Fitting an antibody to a helical face of Unc-45 myosin chaperone B

This site poses a problem of mixed chemistry. Its helices present an aromatic ring and small alanines among polar amides and charged side chains, most of them positive. A binder has to cover the greasy parts without stranding the polar ones. The target is Unc-45 myosin chaperone B from Clupeocephala, possibly just one domain of it, and the binder is an antibody Fv.

Target: MTMGEIADPVQLKDEGNKHFQAGEIDKAIECYTKAIKFSKDKKALAVIYRNRSACFLKKVRILYTLQAYIKHILFQH

Starting design: VH: QVQLQESGPGLVAPSQSLSITCTVSGFSLTSYIVNWVRQPPGKGLEWLGMIKPGGLTSYNSALKSRLSISKDNSKSQVFLKMNSLHTDDTARYYCARSNMVSFDYWGQGTTLTVSS VL: DIVLTQSPASLSASVGETVTITCRASGNVYLELAWYQQKQGKSPQLLVYYAFFLDDGVPSRFSGSGSGTQYSLKINSLQPDDFGSYYCQHKDRGSSTFGGGTKLEIK

Modelled complex:
Amino acid sequence: MTMGEIADPVQLKDEGNKHFQAGEIDKAIECYTKAIKFSKDKKALAVIYRNRSACFLKKVRILYTLQAYIKHILFQH
Amino acid sequence: QVQLQESGPGLVAPSQSLSITCTVSGFSLTSYIVNWVRQPPGKGLEWLGMIKPGGLTSYNSALKSRLSISKDNSKSQVFLKMNSLHTDDTARYYCARSNMVSFDYWGQGTTLTVSS
Amino acid sequence: DIVLTQSPASLSASVGETVTITCRASGNVYLELAWYQQKQGKSPQLLVYYAFFLDDGVPSRFSGSGSGTQYSLKINSLQPDDFGSYYCQHKDRGSSTFGGGTKLEIK
């Protein structure tokens, strides 16, 4: 069963969490974005939005670390 | 099903060396970091070190001179060695797998007593 | 090296109360902070990761919060099953450290 076939926001959030734990940040964002689209519960939405925001923060941290490493390699050669 | 199981000698005399084995199943040591953590009776958790999929290790700086972590990927085993044991090394020793954010699976732990 | 300081070291509370346990880091840990529960004689079990995420099966009465160097675990409507020790943890690519622990006793 694919995420596009399930309109259950709890299951989509849980799949997003598994992707986040595995370091698959873009896939986690996709899952949370779909979960937001289909969720009608305000408390559940707040949790999903917070989890997706954490994905963006972690993605930015990863990109800054990678950019620092690339600069190091380029300026050492 | 992910599992980790520690096995060790139970009782060791001071000044000798400890060797504990973590046997894993349900995942590959070529894909996951494995950590060692200990807990003295009635006290908190202390991270000892880890081994990465590629075999690189890192250690708690306070214990680094006495620790060695290695593995055999084909046997699904991770090894902890600790030299020059003291009674303060009496603890329950755990191995734990890490994912990108936490230690998601822990063994049951094995107790080491260092006593004359 | 990051040092984590938990407070309080121990507390007692009644069923139904709300408790908060804190973890202060010696430097910014950028939300890379987890919380574990350890019951007597058992291995630690993950409760919260990345400061806010509840692990699967953890009751929603648990919540994590914080940023920078200050983090908290809140337990609403304390249940008898919640007694035990709680540890915060920071890990990065090359190391990990645990807080000193908080022992929670249910009256």

Numbering runs sequentially along each chain. Binder residues are marked heavy or light. Every structure and every effect on binding here is computed, with nothing measured.

1. Problem: Does light L31I/E32M make a better or a worse binder? Solution: A far worse one, by prediction. In the starting design, our first incumbent, light Leu31 grazes target Leu57 and light Glu32 grazes target Lys58. The variant cannot be placed reliably. Losing an acid near a lysine may hurt, but the two swaps are not separated.

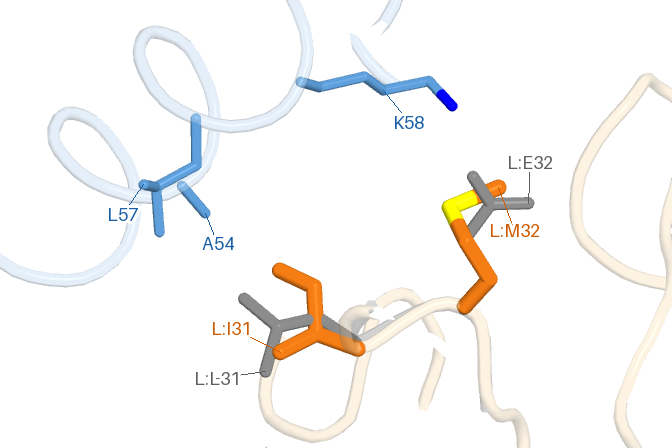
Light L31I/E32M laid onto the earlier pose near target Ala54, Leu57 and Lys58, with old side chains gray, new ones orange and the target blue. Throughout, dashed lines are the polar contacts of just the one model drawn; the text counts only contacts that most of the models share.

2. Problem: What happens to binding when the binder carries heavy V101L? Solution: It probably deteriorates sharply. Heavy Val101, in CDR-H3, rests against target Phe20 and Gln21. With leucine, no dependable pose emerges, so the contacts cannot explain why one extra carbon costs so much here.

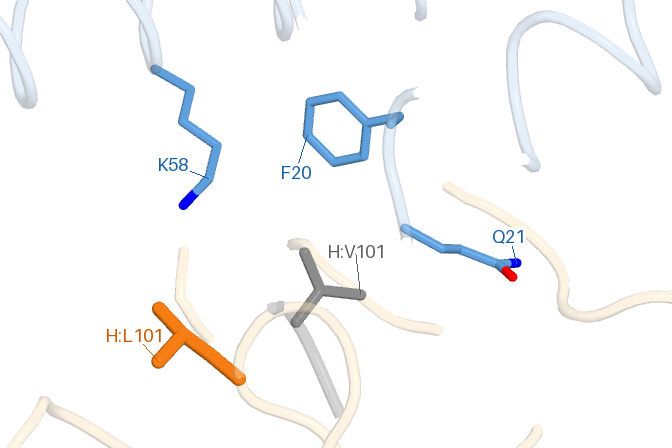
Heavy V101L laid onto the earlier pose, beside target Phe20 and Gln21.

3. Problem: What's the verdict on light L31D? Solution: Unfavorable, with weaker binding predicted. The leucine's faint touch on target Leu57 disappears, and the aspartate finds no lasting partner. A charge with nothing to pair with plausibly offers little in return.

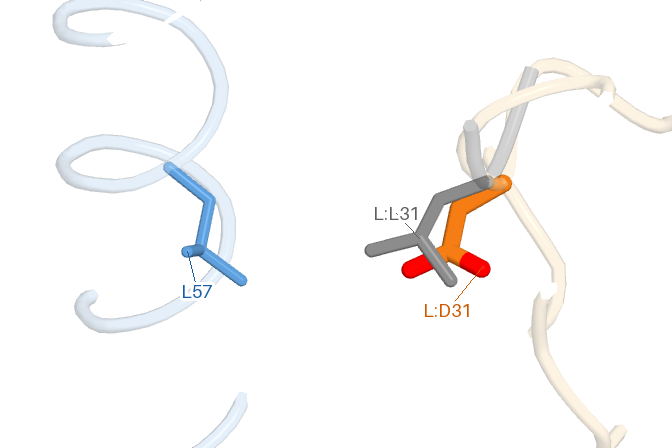
Light L31D beside target Leu57.

4. Problem: Is the binder better or worse with light Y49F? Solution: Better, as modelled, and this variant becomes the incumbent. Light Tyr49, a framework residue, leans on target Gln21 and hydrogen-bonds to it. Phenylalanine gives up that bond but touches target Asn17, Phe20 and Gln21. Broader ring contact seems to be worth more than the hydroxyl.

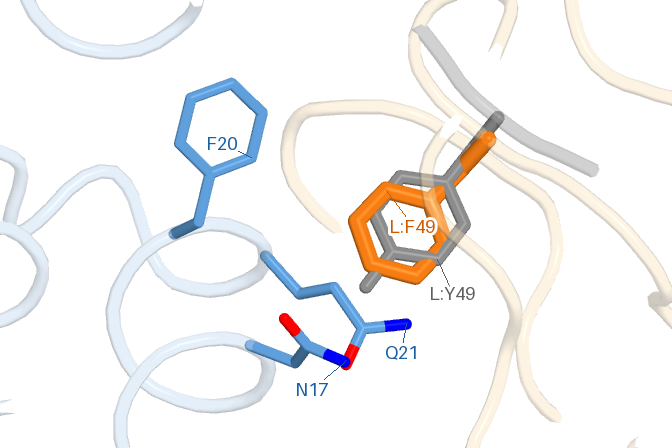
Light Y49F with target Asn17, Phe20 and Gln21.

5. Problem: How does binding respond to heavy N99Y with light F53V/L54S/D56Y? Solution: It probably falls steeply. In the incumbent, heavy Asn99 meets target Gln21, and light Phe53 covers target Phe20, Asn51 and Ala54. Light Leu54 brushes target Asn17, while light Asp56 sits against the like-charged target Asp14. The variant has no trustworthy pose. Shrinking the Phe53 ring is a reasonable suspect, though only one of four.

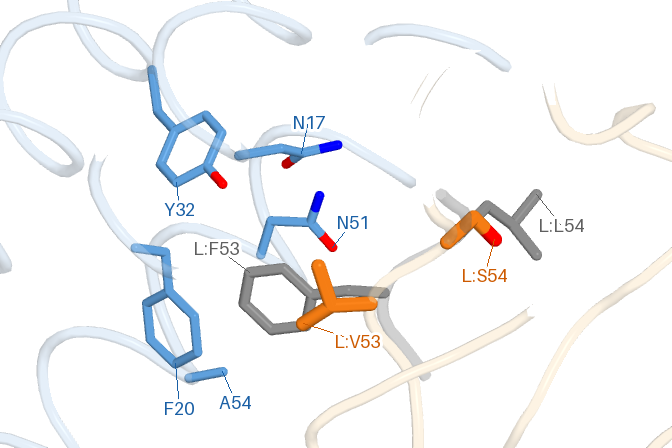
Light F53V/L54S laid onto the earlier pose, near target Asn17, Phe20, Asn51 and Ala54.

6. Problem: What's the call on heavy L56I with light Y30E? Solution: Unfavorable, with binding expected to weaken. Heavy position 56 makes no steady contact before or after. Light Tyr30 lies against target Arg61. Glutamate keeps that contact and adds a salt bridge and a backbone hydrogen bond, and light Tyr50 gains a hydrogen bond to the same arginine. These apparent gains leave the decline unexplained.

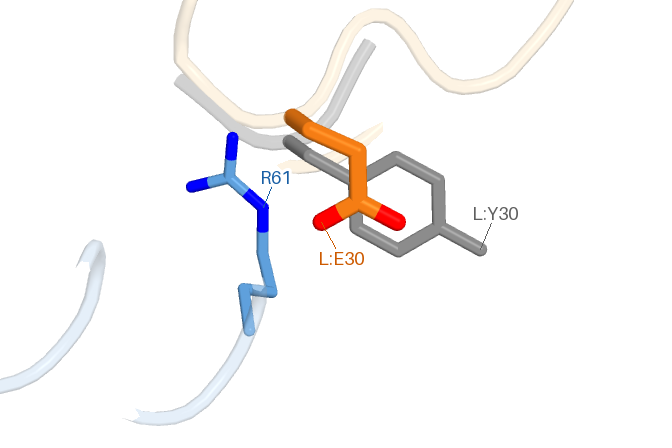
Light Y30E beside target Arg61.

7. Problem: Does light Y30E/D56L improve the binder or worsen it? Solution: The prediction is much worse. The swaps put an acid where light Tyr30 meets target Arg61 and remove one next to target Asp14. Both look sensible electrostatically, yet the complex cannot be modelled with confidence, and the contacts offer no reason.

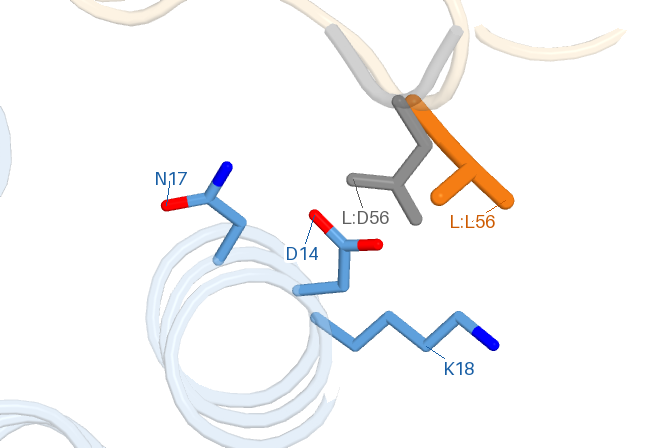
Light D56L laid onto the earlier pose, near target Asp14, Asn17 and Lys18.

8. Problem: What becomes of binding with light Y30F/F49L? Solution: It probably suffers badly. Light position 30 loses its hydroxyl near target Arg61, and light position 49 loses the ring spanning target Asn17, Phe20 and Gln21. No reliable pose remains. Leucine may be a poor substitute for that flat surface, but neither swap is tested alone.

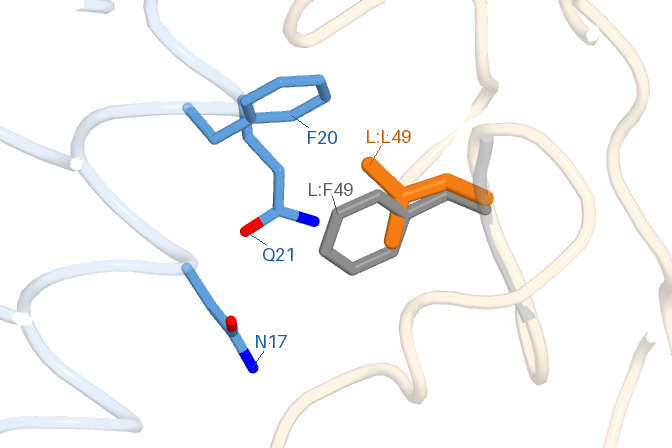
Light F49L laid onto the earlier pose, with target Asn17, Phe20 and Gln21.

9. Problem: What's the verdict on light Y30H/E32A/F49L/Y50Q? Solution: Strongly unfavorable for predicted binding. Besides changing the neighbor of target Arg61, this variant removes the incumbent's salt bridge from light Glu32 to target Lys58. It also removes two rings, light Phe49 and light Tyr50, the latter lying across target Phe20, Ala54 and Lys58. Its placement is uncertain, perhaps because so many supports go at once.

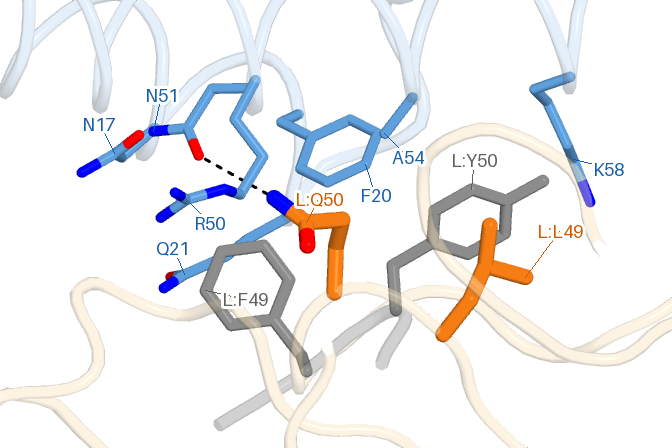
Light F49L/Y50Q with target Asn17, Phe20, Gln21, Ala54 and Lys58.

10. Problem: Does heavy M100S/V101L with light Y30E/D55N give a better or a worse binder? Solution: A better one, by prediction, and the incumbent takes on all four swaps. Heavy Met100 lies over target Gln21, Ala22 and Gly23. Serine keeps its backbone-to-backbone bond with Gln21 and adds hydrogen bonds to the backbone of target Phe20, Gln21 and Gly23, plausibly capping the end of the helix. Heavy Leu101 touches the same residues as valine. Light Glu30 and Tyr50 bond to target Arg61 as in variant 6, light position 55 still only skims target Gln21, and light Phe49 slips off target Phe20. Heavy V101L loses alone, so context evidently matters, but no single swap can claim this gain.

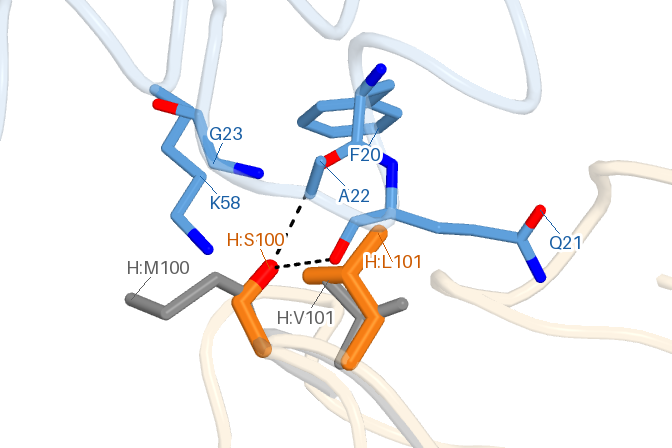
Heavy M100S/V101L with target Phe20, Gln21, Ala22 and Gly23.

11. Problem: What happens to binding with heavy S100R? Solution: It probably drops a long way. The serine's bonds to the target backbone at Phe20, Gln21 and Gly23 give way to an unresolved pose. Arginine is long and charged, and likely cannot reproduce the close approach of a small hydroxyl.

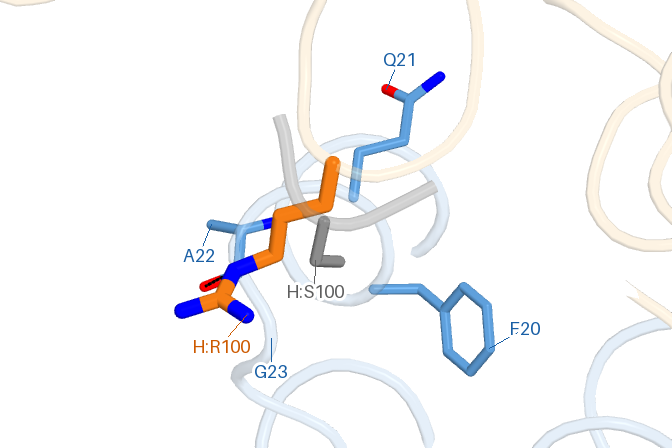
Heavy S100R near target Phe20, Gln21, Ala22 and Gly23.

12. Problem: What's the call on light F49N? Solution: Unfavorable, with far weaker binding expected. Light Phe49 rests on target Asn17 and Gln21, and with asparagine the binder finds no convincing position. Although its neighbors are amides, this spot appears to need a ring's surface more than another amide.

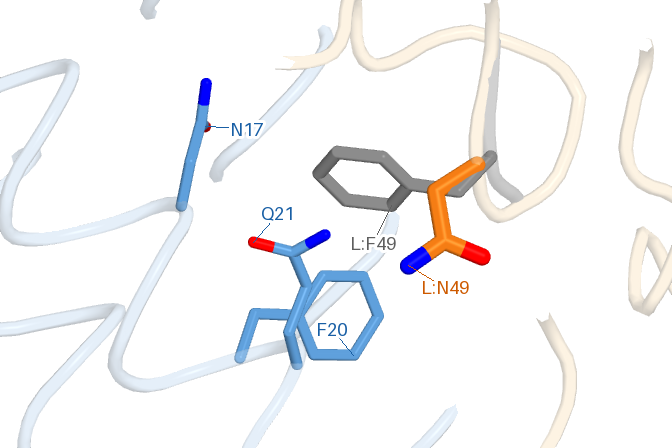
Light F49N laid onto the earlier pose, with target Asn17, Phe20 and Gln21.

13. Problem: Is the binder better or worse with heavy S100M/L101V and light E30Y/F49Y? Solution: Worse, as computed. These swaps restore four starting residues. Heavy Met100 trades the serine's extra hydrogen bonds for packing, heavy Val101 keeps the same neighbors, and light Tyr49 regains its bond to target Gln21 but leaves Asn17. Target Arg61 loses its bonds to light positions 30 and 50, and the incumbent's salt bridge from light Asp56 to target Lys18 goes too. The result supports the reversed swaps as a group.

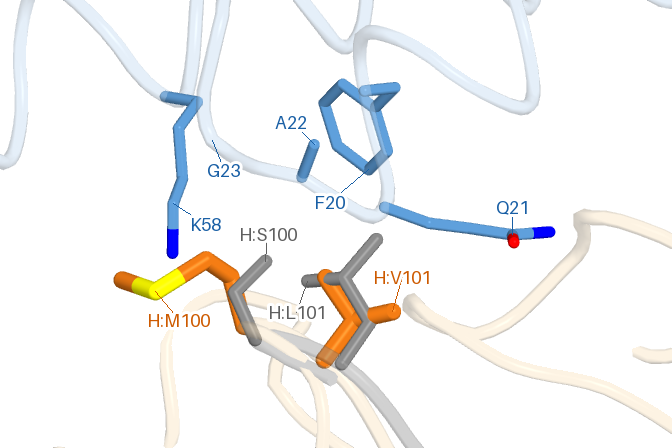
Heavy S100M/L101V with target Phe20, Gln21, Ala22 and Gly23.

14. Problem: How does binding fare with heavy L101H? Solution: It probably deteriorates severely. Histidine still touches target Phe20 and Gln21 and adds a backbone hydrogen bond to Gln21. Heavy Asn99 and Ser102 also bond to Gln21, and light Phe49 regains target Phe20, but heavy Ser100 loses its bond to the Phe20 backbone. A polar ring may suit this spot less well than an aliphatic chain, whatever bonds it brings.

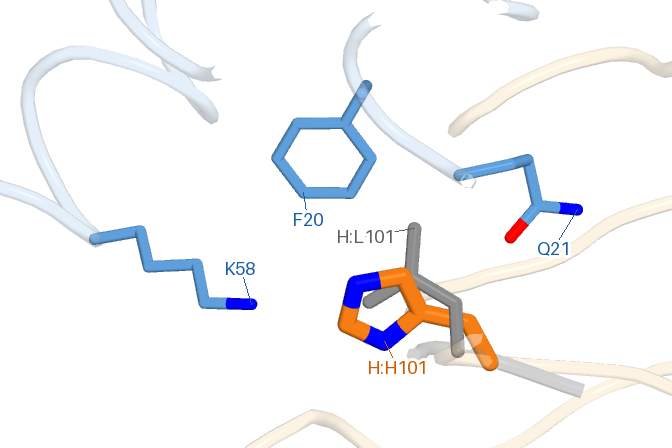
Heavy L101H beside target Phe20 and Gln21.

15. Problem: What's the verdict on heavy N99L/S102G with light F52E/L54M? Solution: Unfavorable, with a large predicted loss. In the incumbent, heavy Asn99 contacts target Gln21, heavy Ser102 and light Leu54 are marginal, and light Phe52 lies against target Arg50 and Ala54. The variant's pose is unreliable. An acid near Arg50 may not repay the lost ring, though the other swaps cloud that reading.

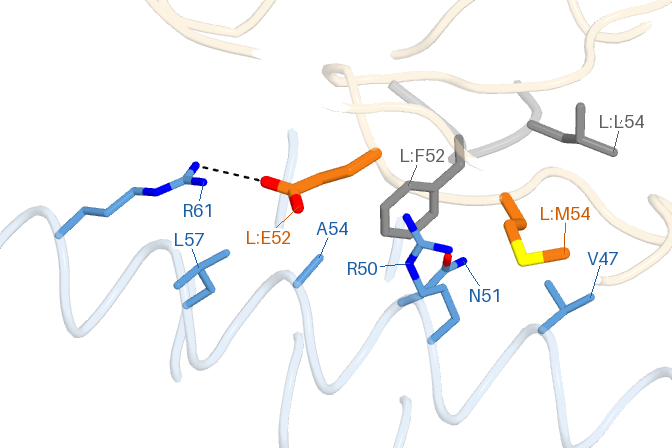
Light F52E/L54M near target Arg50, Asn51 and Ala54.

16. Problem: Does light L31D/D56L make a better or a worse binder? Solution: A better one, by prediction, and it becomes the incumbent. Light position 31 exchanges a faint touch on target Leu57 for a salt bridge with target Arg61, a partner it lacks in variant 3. Light Leu56 gives up the salt bridge to target Lys18 but rests against target Asp14 without charge repulsion. Both swaps appear in earlier losing variants, so the gain may depend on their pairing or on the changed background.

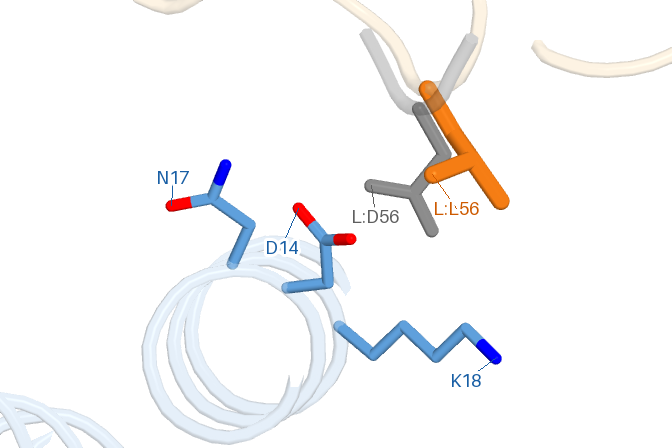
Light D56L with target Asp14, Asn17 and Lys18.

Variant 16 is the best design overall. It carries heavy M100S/V101L and light Y30E/L31D/Y49F/D55N/D56L, has a confidently modelled interface, and is predicted to bind far better than the start.

Final design: VH: QVQLQESGPGLVAPSQSLSITCTVSGFSLTSYIVNWVRQPPGKGLEWLGMIKPGGLTSYNSALKSRLSISKDNSKSQVFLKMNSLHTDDTARYYCARSNSLSFDYWGQGTTLTVSS VL: DIVLTQSPASLSASVGETVTITCRASGNVEDELAWYQQKQGKSPQLLVFYAFFLNLGVPSRFSGSGSGTQYSLKINSLQPDDFGSYYCQHKDRGSSTFGGGTKLEIK

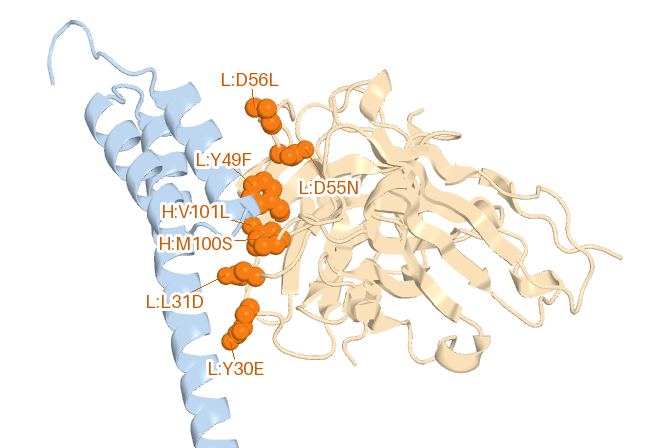
The final complex, with the target pale blue, the binder pale orange and the side chains that differ from the start as orange spheres.

For this target, the predictions favor an aromatic center: light Phe49 against target Asn17 and Gln21, and light Tyr50, Phe52 and Phe53 around target Phe20, Arg50 and Ala54. Beside it, they favor a small hydrogen-bond donor at heavy 100 for the target backbone from Phe20 to Gly23, with an aliphatic neighbor at heavy 101. At the edges, they favor acids at light 30 to 32 facing target Arg61 and Lys58, and leucine at light 56 near target Asp14. Several of these choices succeed only in combination. The predictions argue against removing the central rings, against arginine at heavy 100 or histidine at heavy 101, and against assuming that extra hydrogen bonds or salt bridges make a better design.